Mutations in an antibody Fv against a DUF7673 family protein

The target is a DUF7673 family protein from an unclassified Thioalkalivibrio, possibly a single domain of it: MNPATLEALNQLADAAESPTGQGRHVRLFLLGLFNGQEFPFDLTRLRVIDPDLQVAALRVLAFDMRSGTEIDHWISGGAERLARWVRLEIHSQP

The starting Fv, with heavy and light chains each numbered sequentially, is: VH: DVQLQESGPSLVKPSQTLSLTCSVTGDSISSGVWSWIRKFPGNRLEYMGYVYRNDITEYNPSLKSRISITRDTSKNQYYLDLNSVTTEDTATYYCANSYFTYWGQGTLVTVSA VL: DIVLTQSPATLSVTPGNSVSLSCRASQSVLDFLHWYQQKSHESPRLLIKFANQLESGIPSRFSGSGSGTDFTLSINSVETEDFGMYFCQQDYDENVTFGGGTKLEIK

The two are predicted to dock like this:
């Protein structure tokens, strides 16, 4: 992963920790990249996040389309953060 | 305000290891991505690699057998070691942040017998 | 690696005239193409990010255009402080690469 994409992923991961609506949109984006079968992502969520997070999402998506490496390898806190986010979103699904 | 500054020897003999230090102020290197870039005579720029948290590194494949990038978070410094240098490694070496928005001043290293 | 080919290698201009610098990528980099200026004895300075977004603090006479494989940096009414090297850089793929540069010099 190039340095700009890695920084973008860190920005998204940090935003995903926020209990805000924006935090949830970013969390669902990252979960969708990690496990799109379990967490299908509504692309319109990206319309309502901050512009710098929109750019970060595009960088990470471009990497994910080319790479065979899962994003959990690169996320700060790794599998433990993803597992916590999974529990958070399973609890809030209708 | 982030500032980066390279330091190290300006002259290295062939076959030796080129060793440089980047000192960072205004941000902690314990987080983020910290890169090395070099500019050859004739103005060709080459990305060399980075160090990241938990000492994760990625290197330009052309350098992978010779390069090491390390850090010391207690000094807020990160380092470049380039082994087995030749005259073709003569360049100005820069440290830079992840988006290349902040660069050090650059340090010229000449590899000469 | 994605090769960035900059042209011309050297461009001579009289201050007050406008110029355009070309960067061509060997494959699409979408908009992940950035422009830097480097004056003599200085570090590179980011001018344009994402092909056309002017970096904060950069004069409005600088602009960028293009996407995919063909990119242009334009300088409207060149000033004497603009002379130096100009580089394009891509971070679309895993191997960050730079163009060979264009030297902008006084005519």
């Amino acid at each position: 992963m190039n340095p700009a994409t890695l920084e973008a992923l860190n920005q998204l991961a940090d935003a995903a920790e926020s209990p805000t609506g924006q935090g949830r949109h970013v969390r669902l984006f990252l979960l969708g990249l990690f496990n799109g079968q379990e967490f299908p992502f509504d692309l319109t969520r990206l319309r309502v996040i901050d512009p710098d997070l929109q750019v970060a999402a595009l960088r990470v998506l471009a990497f994910d389309m080319r790479s065979g490496t899962e994003i959990d390898h690169w996320i700060s806190g790794g599998a433990e953060r993803l597992a916590r986010w999974v529990r958070l979103e399973i609890h809030s699904q209708p | 305000d982030v500032q980066l500054q390279e330091s190290g020897p300006s002259l290295v003999k062939p076959s030796q290891t080129l060793s440089l230090t980047c000192s960072v102020t205004g941000d902690s290197i314990s987080s983020g991505v910290w890169s090395w870039i070099r500019k050859f005579p004739g103005n060709r720029l080459e990305y060399m690699g980075y160090v990241y948290r938990n000492d994760i590194t990625e290197y330009n494949p052309s350098l992978k057998s010779r390069i090491s990038i390390t850090r010391d978070t207690s000094k807020n410094q990160y380092y470049l070691d380039l082994n087995s240098v030749t005259t073709e490694d003569t360049a100005t070496y820069y440290c830079a942040n992840s988006y290349f928005t902040y660069w050090g001043q650059g340090t010229l290293v000449t590899v000469s017998a | 690696d994605i090769v960035l080919t900059q042209s011309p290698a050297t461009l001579s201009v009289t201050p007050g005239n406008s110029v355009s610098l070309s960067c061509r990528a060997s494959q699409s980099v979408l908009d992940f193409l950035h422009w830097y200026q480097q004056k003599s004895h200085e570090s590179p300075r980011l001018l344009i990010k994402f092909a056309n977004q002017l970096e904060s603090g950069i004069p409005s006479r600088f602009s960028g255009s293009g996407s995919g494989t063909d990119f242009t940096l334009s300088i409207n009414s060149v000033e004497t402080e603009d002379f130096g090297m100009y580089f394009c850089q891509q971070d679309y793929d895993e191997n960050v690469t730079f163009g060979g540069g264009t030297k902008l010099e006084i005519k």

All structures and binding effects here are model predictions, and experiments might show something different.

The first design combines heavy Y50W/Y99L, and predicted affinity decreases. In the starting Fv, heavy Tyr50 in CDR-H2 hydrogen bonds to the backbone of target Met1 and lies against Asn2, Pro3 and Leu6. Heavy Tyr99 in CDR-H3 rests on target Ala4 and Glu7 and hydrogen bonds to Gln11. Both hydroxyls are now gone, but the mutant cannot be placed reliably on the target, and the two effects cannot be separated. The starting Fv remains the running best.

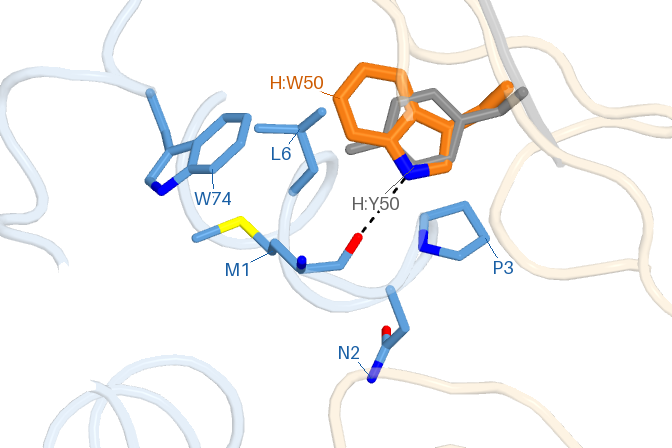
Heavy Y50W beside target Met1, Asn2, Pro3, Leu6 and Trp74, with the old side chain in gray, the new one in orange and target residues in blue. In every panel, a dashed line is a polar contact in that particular model; some don't hold up in repeat predictions, and the text doesn't count them.

With heavy S31N/N54D, predicted affinity increases. Position 31 in CDR-H1 makes no lasting contact as serine or asparagine. In CDR-H2, Asn54 had none either, whereas Asp54 hydrogen bonds to Ser76 in a target loop. A carboxylate is a good partner for a hydroxyl, so this may be the useful change, though it is not tested alone. Light Glu94 meanwhile loses its hydrogen bond to the target Asn2 backbone and its salt bridge with Arg66. Both mutations enter the running best.

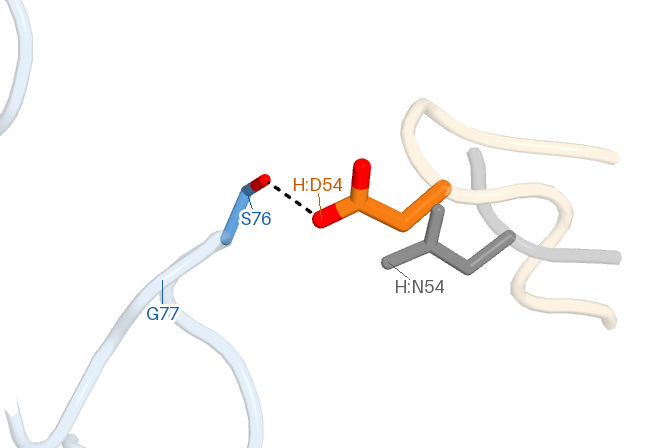
Heavy N54D with target Ser76 and Gly77.

Heavy E58F leaves predicted affinity about the same. Glu58 in CDR-H2 lies against target Trp74, and one might expect an aromatic ring to do well there, but Phe58 finds no steady contact. Heavy Arg53 also ceases to sit near the like-charged target Arg81, which could offset the loss. Glu58 stays.

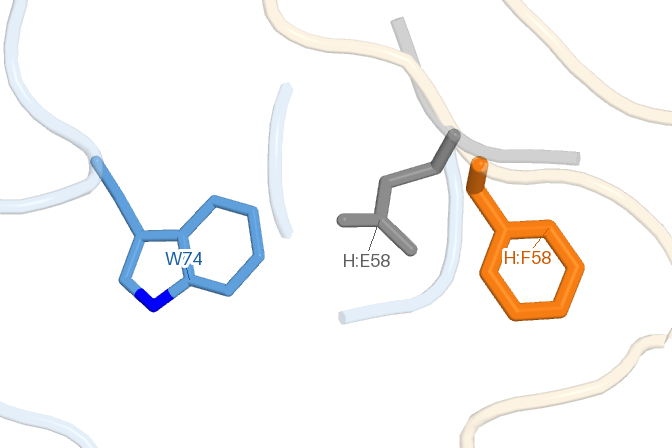
Heavy E58F with target Trp74.

For light Y92F/D93Y in CDR-L3, predicted affinity is again essentially unchanged. These positions hydrogen bond through their backbones, 92 to target Arg66 and 93 to target Asn2, and both bonds survive the new side chains. The ring at 92 shifts from Arg66 to Ala62, which light Phe32 stops touching. Elsewhere, heavy Tyr52 and Arg53 gain bonds to the target Trp74 backbone, while heavy Val33 leaves Glu7. The rearrangement seems to balance out, and neither mutation is kept.

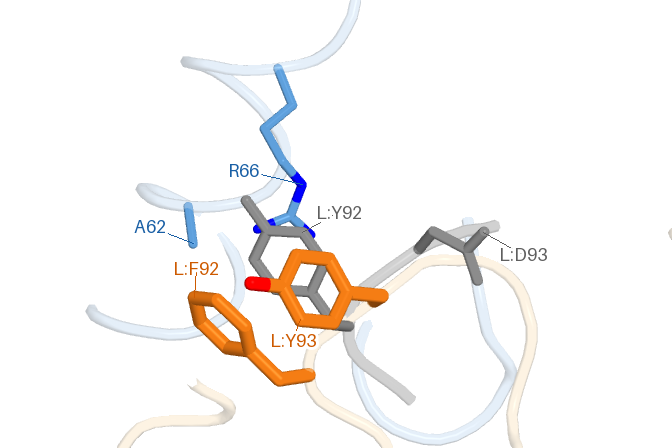
Light Y92F/D93Y with target Ala62 and Arg66.

Pairing heavy Y50H with light F50W decreases predicted affinity. The shorter heavy His50 still touches target Pro3 but loses Leu6 and the hydrogen bond to the Met1 backbone, which heavy Glu58 now binds instead. Light Trp50 in CDR-L2 covers target Val55 and Arg59 just as the phenylalanine did. The contacts point to the histidine as the likelier cause, without isolating it. The pair is dropped.

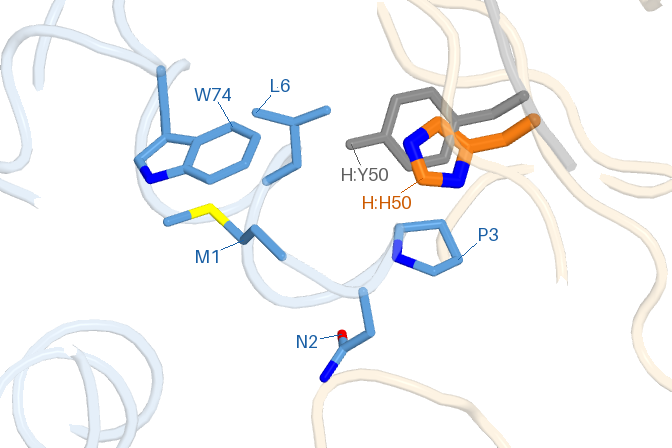
Heavy Y50H with target Met1, Asn2, Pro3, Leu6 and Trp74.

Heavy S98R produces a large decrease in predicted affinity. Ser98 in CDR-H3 sits against target Glu7, so a salt bridge looks plausible on paper, yet the mutant has no dependable binding pose. My reading is that there is too little room for arginine this close to the target's first helix, whatever its charge. Serine is retained.

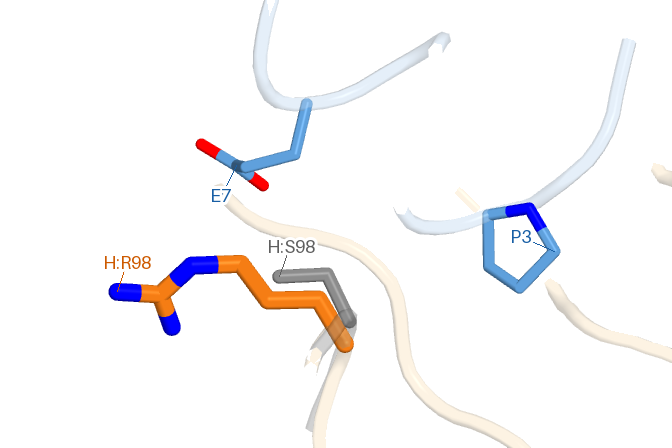
Heavy S98R with target Pro3 and Glu7.

Predicted affinity also decreases with heavy E58T/F100Y. Thr58 only grazes target Met1 and Trp74, and Tyr100 in CDR-H3 largely loses the contact that Phe100 made with Pro3. Heavy Tyr99 gives up its bond to target Gln11, and the light chain slips off Val55 and Ala4. New hydrogen bonds from heavy Asp54 to the target Gly77 backbone and from heavy Ser98 to Glu7 apparently do not compensate. An added hydroxyl may suit the nonpolar proline poorly, but either mutation could be responsible, and neither is kept.

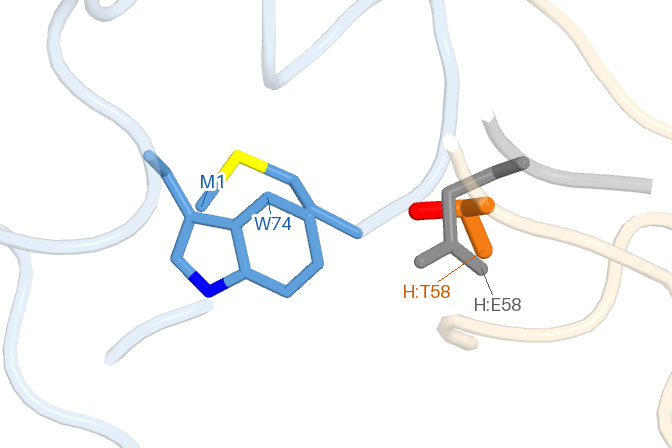
Heavy E58T with target Met1 and Trp74.

Next is heavy Y52F, which increases predicted affinity. Tyr52 in CDR-H2 lay against target Leu6 and Asn10 and hydrogen bonded to Asn10. Phe52 keeps the packing and gives up the bond. A hydroxyl must shed water to enter an interface, and perhaps this bond does not repay that cost, leaving the plain ring better suited to the leucine. Phe52 joins the running best.

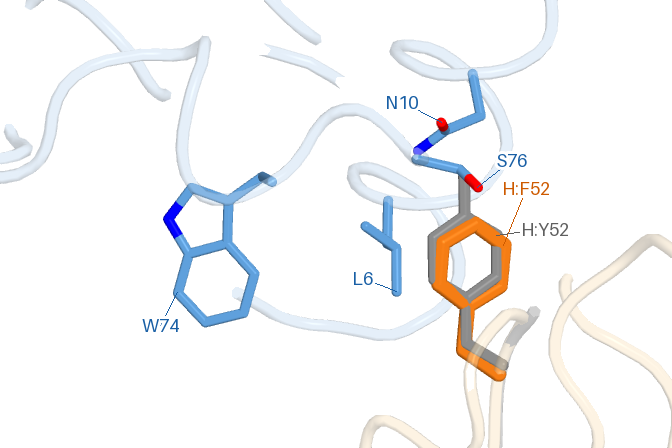
Heavy Y52F with target Leu6, Asn10, Trp74 and Ser76.

When heavy S35N is added, predicted affinity increases. Ser35, at the end of CDR-H1, scarcely reached target Pro3, while the slightly longer asparagine sits against it. This probably fills out the pocket that heavy Val33, Tyr47, Tyr50 and Phe100 form around the proline. Heavy Ser98 also gains a hydrogen bond to target Glu7. Asn35 is carried forward.

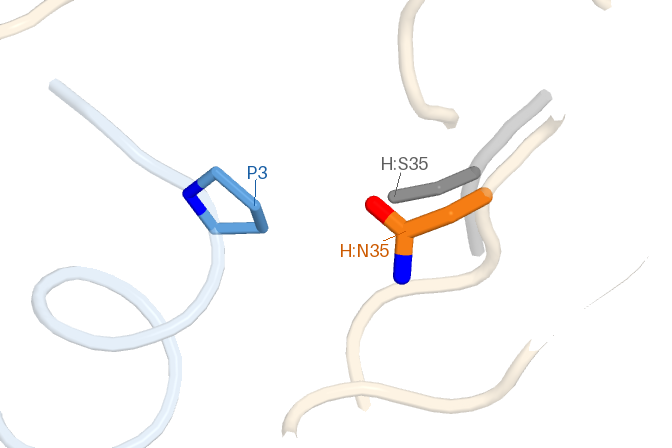
Heavy S35N with target Pro3.

Light E94D makes no appreciable difference to predicted affinity. In the running best, Glu94 in CDR-L3 lies on target Phe63. The shorter aspartate exchanges that contact for a salt bridge with Arg66, and light Asp91 stops touching target Ala4. An exposed salt bridge often yields little because both charges are already well hydrated, which may explain the even trade. The glutamate stays.

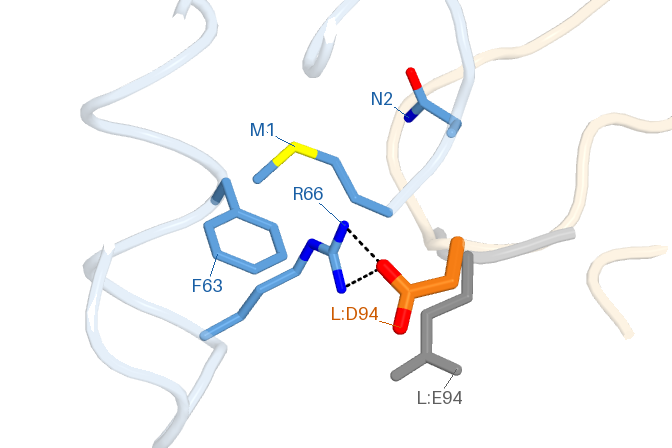
Light E94D with target Met1, Asn2, Phe63 and Arg66.

Heavy G32F together with light E94M lowers predicted affinity. Phe32 in CDR-H1 reaches target Glu7, which the glycine hardly touched, and the heavy Val33 backbone gains a hydrogen bond to the same residue. However, light Met94 only brushes target Met1, Asn2 and Phe63, and heavy Tyr99 loses its bond to Gln11. Replacing a glycine may strain the loop, or the methionine may fit poorly, and this design cannot tell us which. Both are set aside.

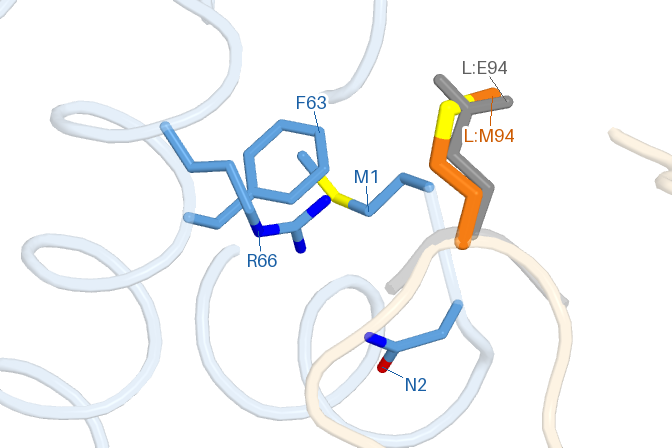
Light E94M with target Met1, Asn2, Phe63 and Arg66.

With heavy S98E, predicted affinity decreases. The serine's hydrogen bond to target Glu7 gives way to one carboxylate pressed against another, and neighboring heavy Tyr99 loses its bond to Gln11. Repulsion probably contributes, but arginine also fared badly here, so the broader inference is that position 98 needs to be small. Ser98 remains.

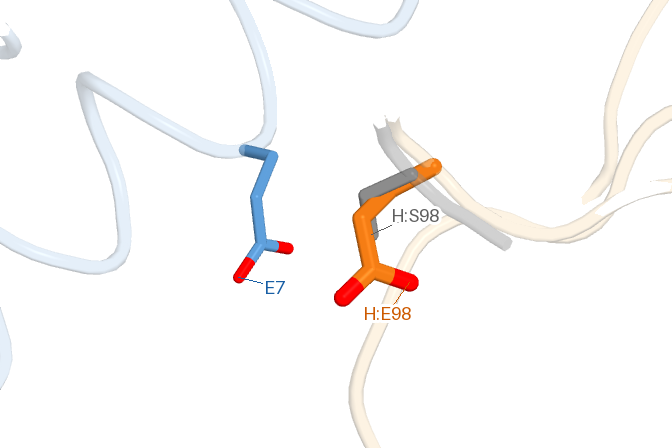
Heavy S98E with target Glu7.

Heavy Y99V decreases predicted affinity sharply. In the running best, Tyr99 spans target Ala4, Glu7 and Gln11 on the first helix, hydrogen bonds to Gln11 and reaches across to Arg59. Valine manages only a faint contact with Ala4. A short aliphatic side chain apparently cannot replace the ring and its hydroxyl, which also fits the earlier design containing Leu99. The tyrosine is kept.

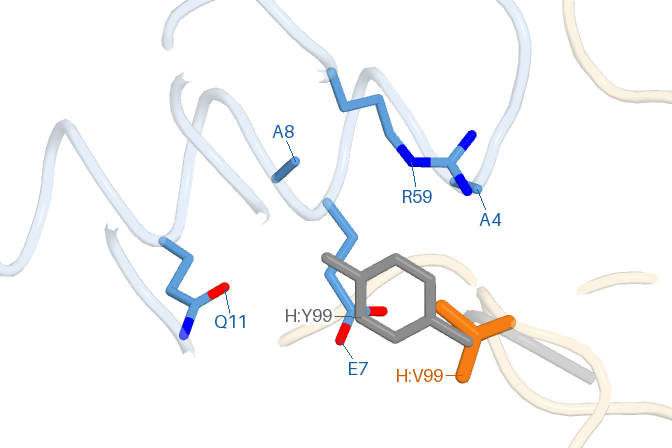
Heavy Y99V with target Ala4, Glu7, Ala8, Gln11 and Arg59.

For heavy R53K, predicted affinity goes down. Arg53 in CDR-H2 forms a salt bridge with target Asp14 and lies against Ser76, though it is also close to the positive Arg81. Lys53 keeps only the Ser76 contact, and light Glu94 comes away from target Phe63. Preserving the charge is not enough, possibly because the longer, flat guanidinium group fits this site better. The running best keeps Arg53.

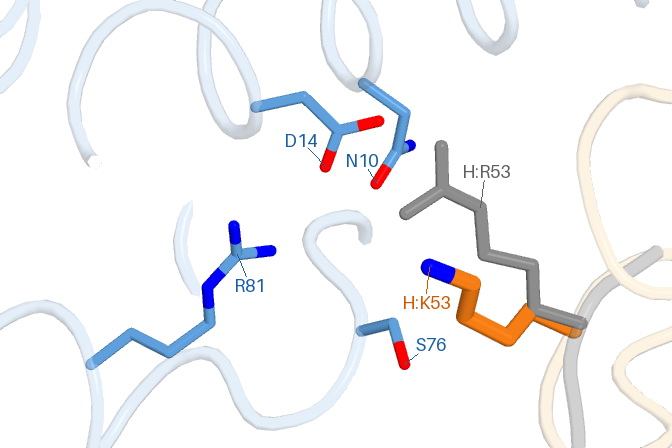
Heavy R53K with target Asn10, Asp14, Ser76 and Arg81.

Heavy F52Y restores the original tyrosine, now alongside heavy Asn35, and predicted affinity decreases by a large margin. The ring still lies on target Leu6 and Asn10, and the hydrogen bond to Asn10 returns. The contacts do not explain the size of the drop, but its direction agrees with the earlier comparison: this position does better without the hydroxyl, even when it has a partner. Phe52 stays.

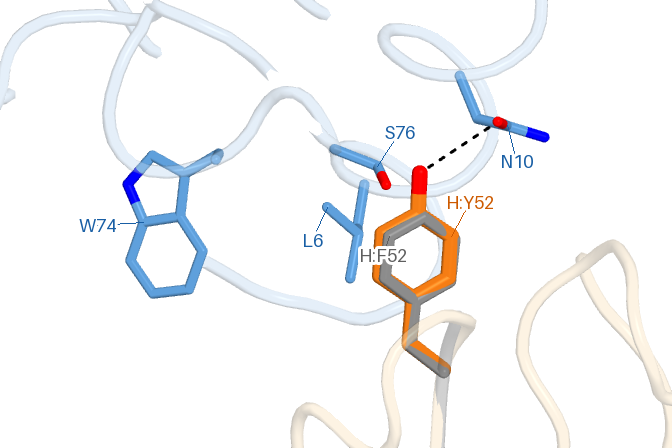
Heavy F52Y with target Leu6, Asn10, Trp74 and Ser76.

A large decrease in predicted affinity follows heavy Y50R. Tyr50 offered a flat surface to target Pro3 and Leu6 and a hydroxyl to the Met1 backbone, and with arginine no convincing pose emerges. A flexible, charged side chain is probably ill suited to this nonpolar patch. Together with the designs containing tryptophan and histidine, this suggests that both the shape and the hydroxyl of tyrosine fit here, and it is retained.

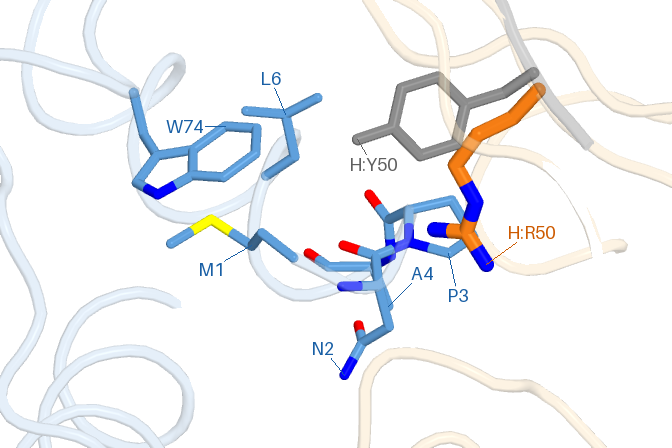
Heavy Y50R, laid onto the earlier design's pose, with target Met1, Asn2, Pro3, Ala4, Leu6 and Trp74.

Combining heavy R53K with light D93G decreases predicted affinity. This time Lys53 keeps the salt bridge to target Asp14, along with its place by Ser76 and Arg81, and adds a hydrogen bond to Asn10. Light Gly93 preserves the backbone bond to target Asn2. Heavy Asn31 and Val33 gain hydrogen bonds to the first helix, but heavy Phe100 leaves target Pro3 and light Glu94 leaves Phe63. The lost packing may outweigh the polar gains, and the Asp14 salt bridge alone seems insufficient to explain the preference for arginine. Neither mutation is adopted.

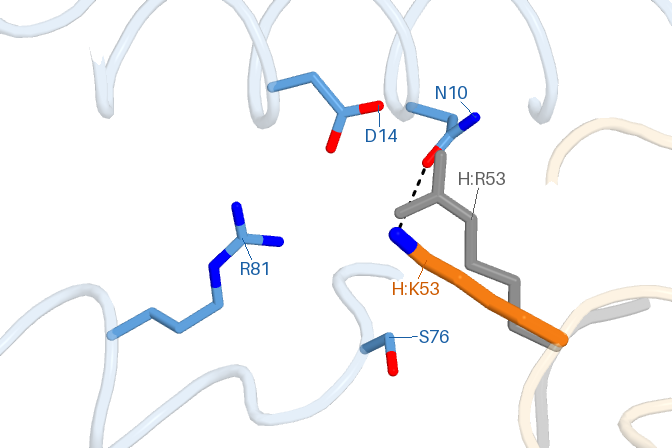
Heavy R53K with target Asn10, Asp14, Ser76 and Arg81.

With light F32L/V96I, predicted affinity decreases. Phe32 in CDR-L1 covered target Arg59 and Ala62, whereas leucine reaches only Arg59. Ile96 in CDR-L3 keeps the valine's contact with target Pro3 and adds Asn2, and light Asp93 gains a salt bridge with Arg66. Losing the broad aromatic face is a plausible cause, though crowding by isoleucine cannot be excluded. The running best is unchanged.

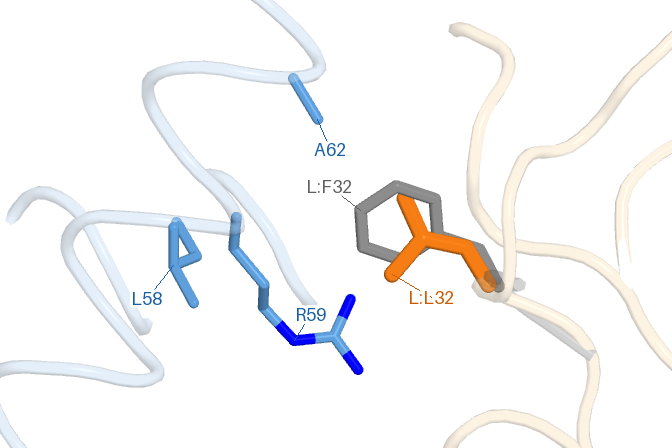
Light F32L with target Leu58, Arg59 and Ala62.

The best design overall carries heavy S31N/S35N/Y52F/N54D and the original light chain. Its predicted affinity is far higher than that of the starting Fv, and its interface is modelled with confidence.

Its sequence is: VH: DVQLQESGPSLVKPSQTLSLTCSVTGDSISNGVWNWIRKFPGNRLEYMGYVFRDDITEYNPSLKSRISITRDTSKNQYYLDLNSVTTEDTATYYCANSYFTYWGQGTLVTVSA VL: DIVLTQSPATLSVTPGNSVSLSCRASQSVLDFLHWYQQKSHESPRLLIKFANQLESGIPSRFSGSGSGTDFTLSINSVETEDFGMYFCQQDYDENVTFGGGTKLEIK

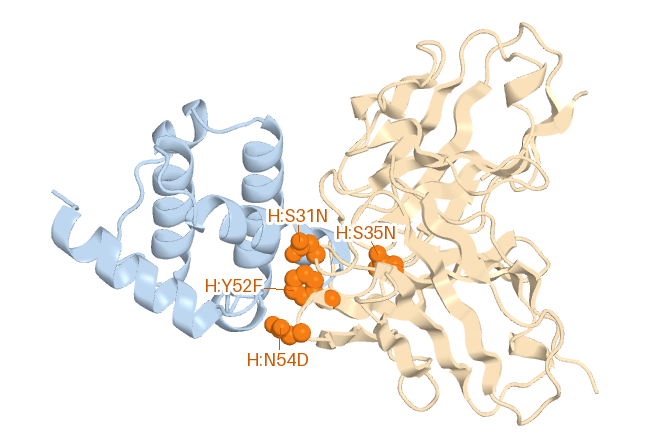
The final complex, with the target in pale blue, the binder in pale orange and the side chains that differ from the start as orange spheres.

For this target, the predictions favor a close fit around the N-terminus and first helix. Target Pro3 is enclosed by heavy Val33, Tyr47, Tyr50 and Phe100 and light Val96, and asparagine does better than serine at heavy 35 beside it. Tyrosine is favored at heavy 50, where it reaches the target Met1 backbone, and at heavy 99, where it reaches Gln11. Heavy 52 prefers phenylalanine against target Leu6 and Asn10, and heavy 98 a small polar residue beside Glu7. Toward target Asp14 and Ser76, arginine is favored at heavy 53, with aspartate at heavy 54 supported only as part of a pair.

On the light side, the best design lays Phe32 and Phe50 over the target helix bearing Val55, Arg59 and Ala62, and pairs Asp91 with Arg59. Light 92 and 93 hydrogen bond through their backbones and tolerate the aromatic pair tried, while light 94 accepts either acidic residue. The predictions argue against long charged side chains at heavy 98, arginine at heavy 50, a small aliphatic residue at heavy 99, lysine at heavy 53 and a hydroxyl at heavy 52. An extra hydrogen bond or salt bridge does not reliably raise predicted affinity here, particularly when packing is lost along the way.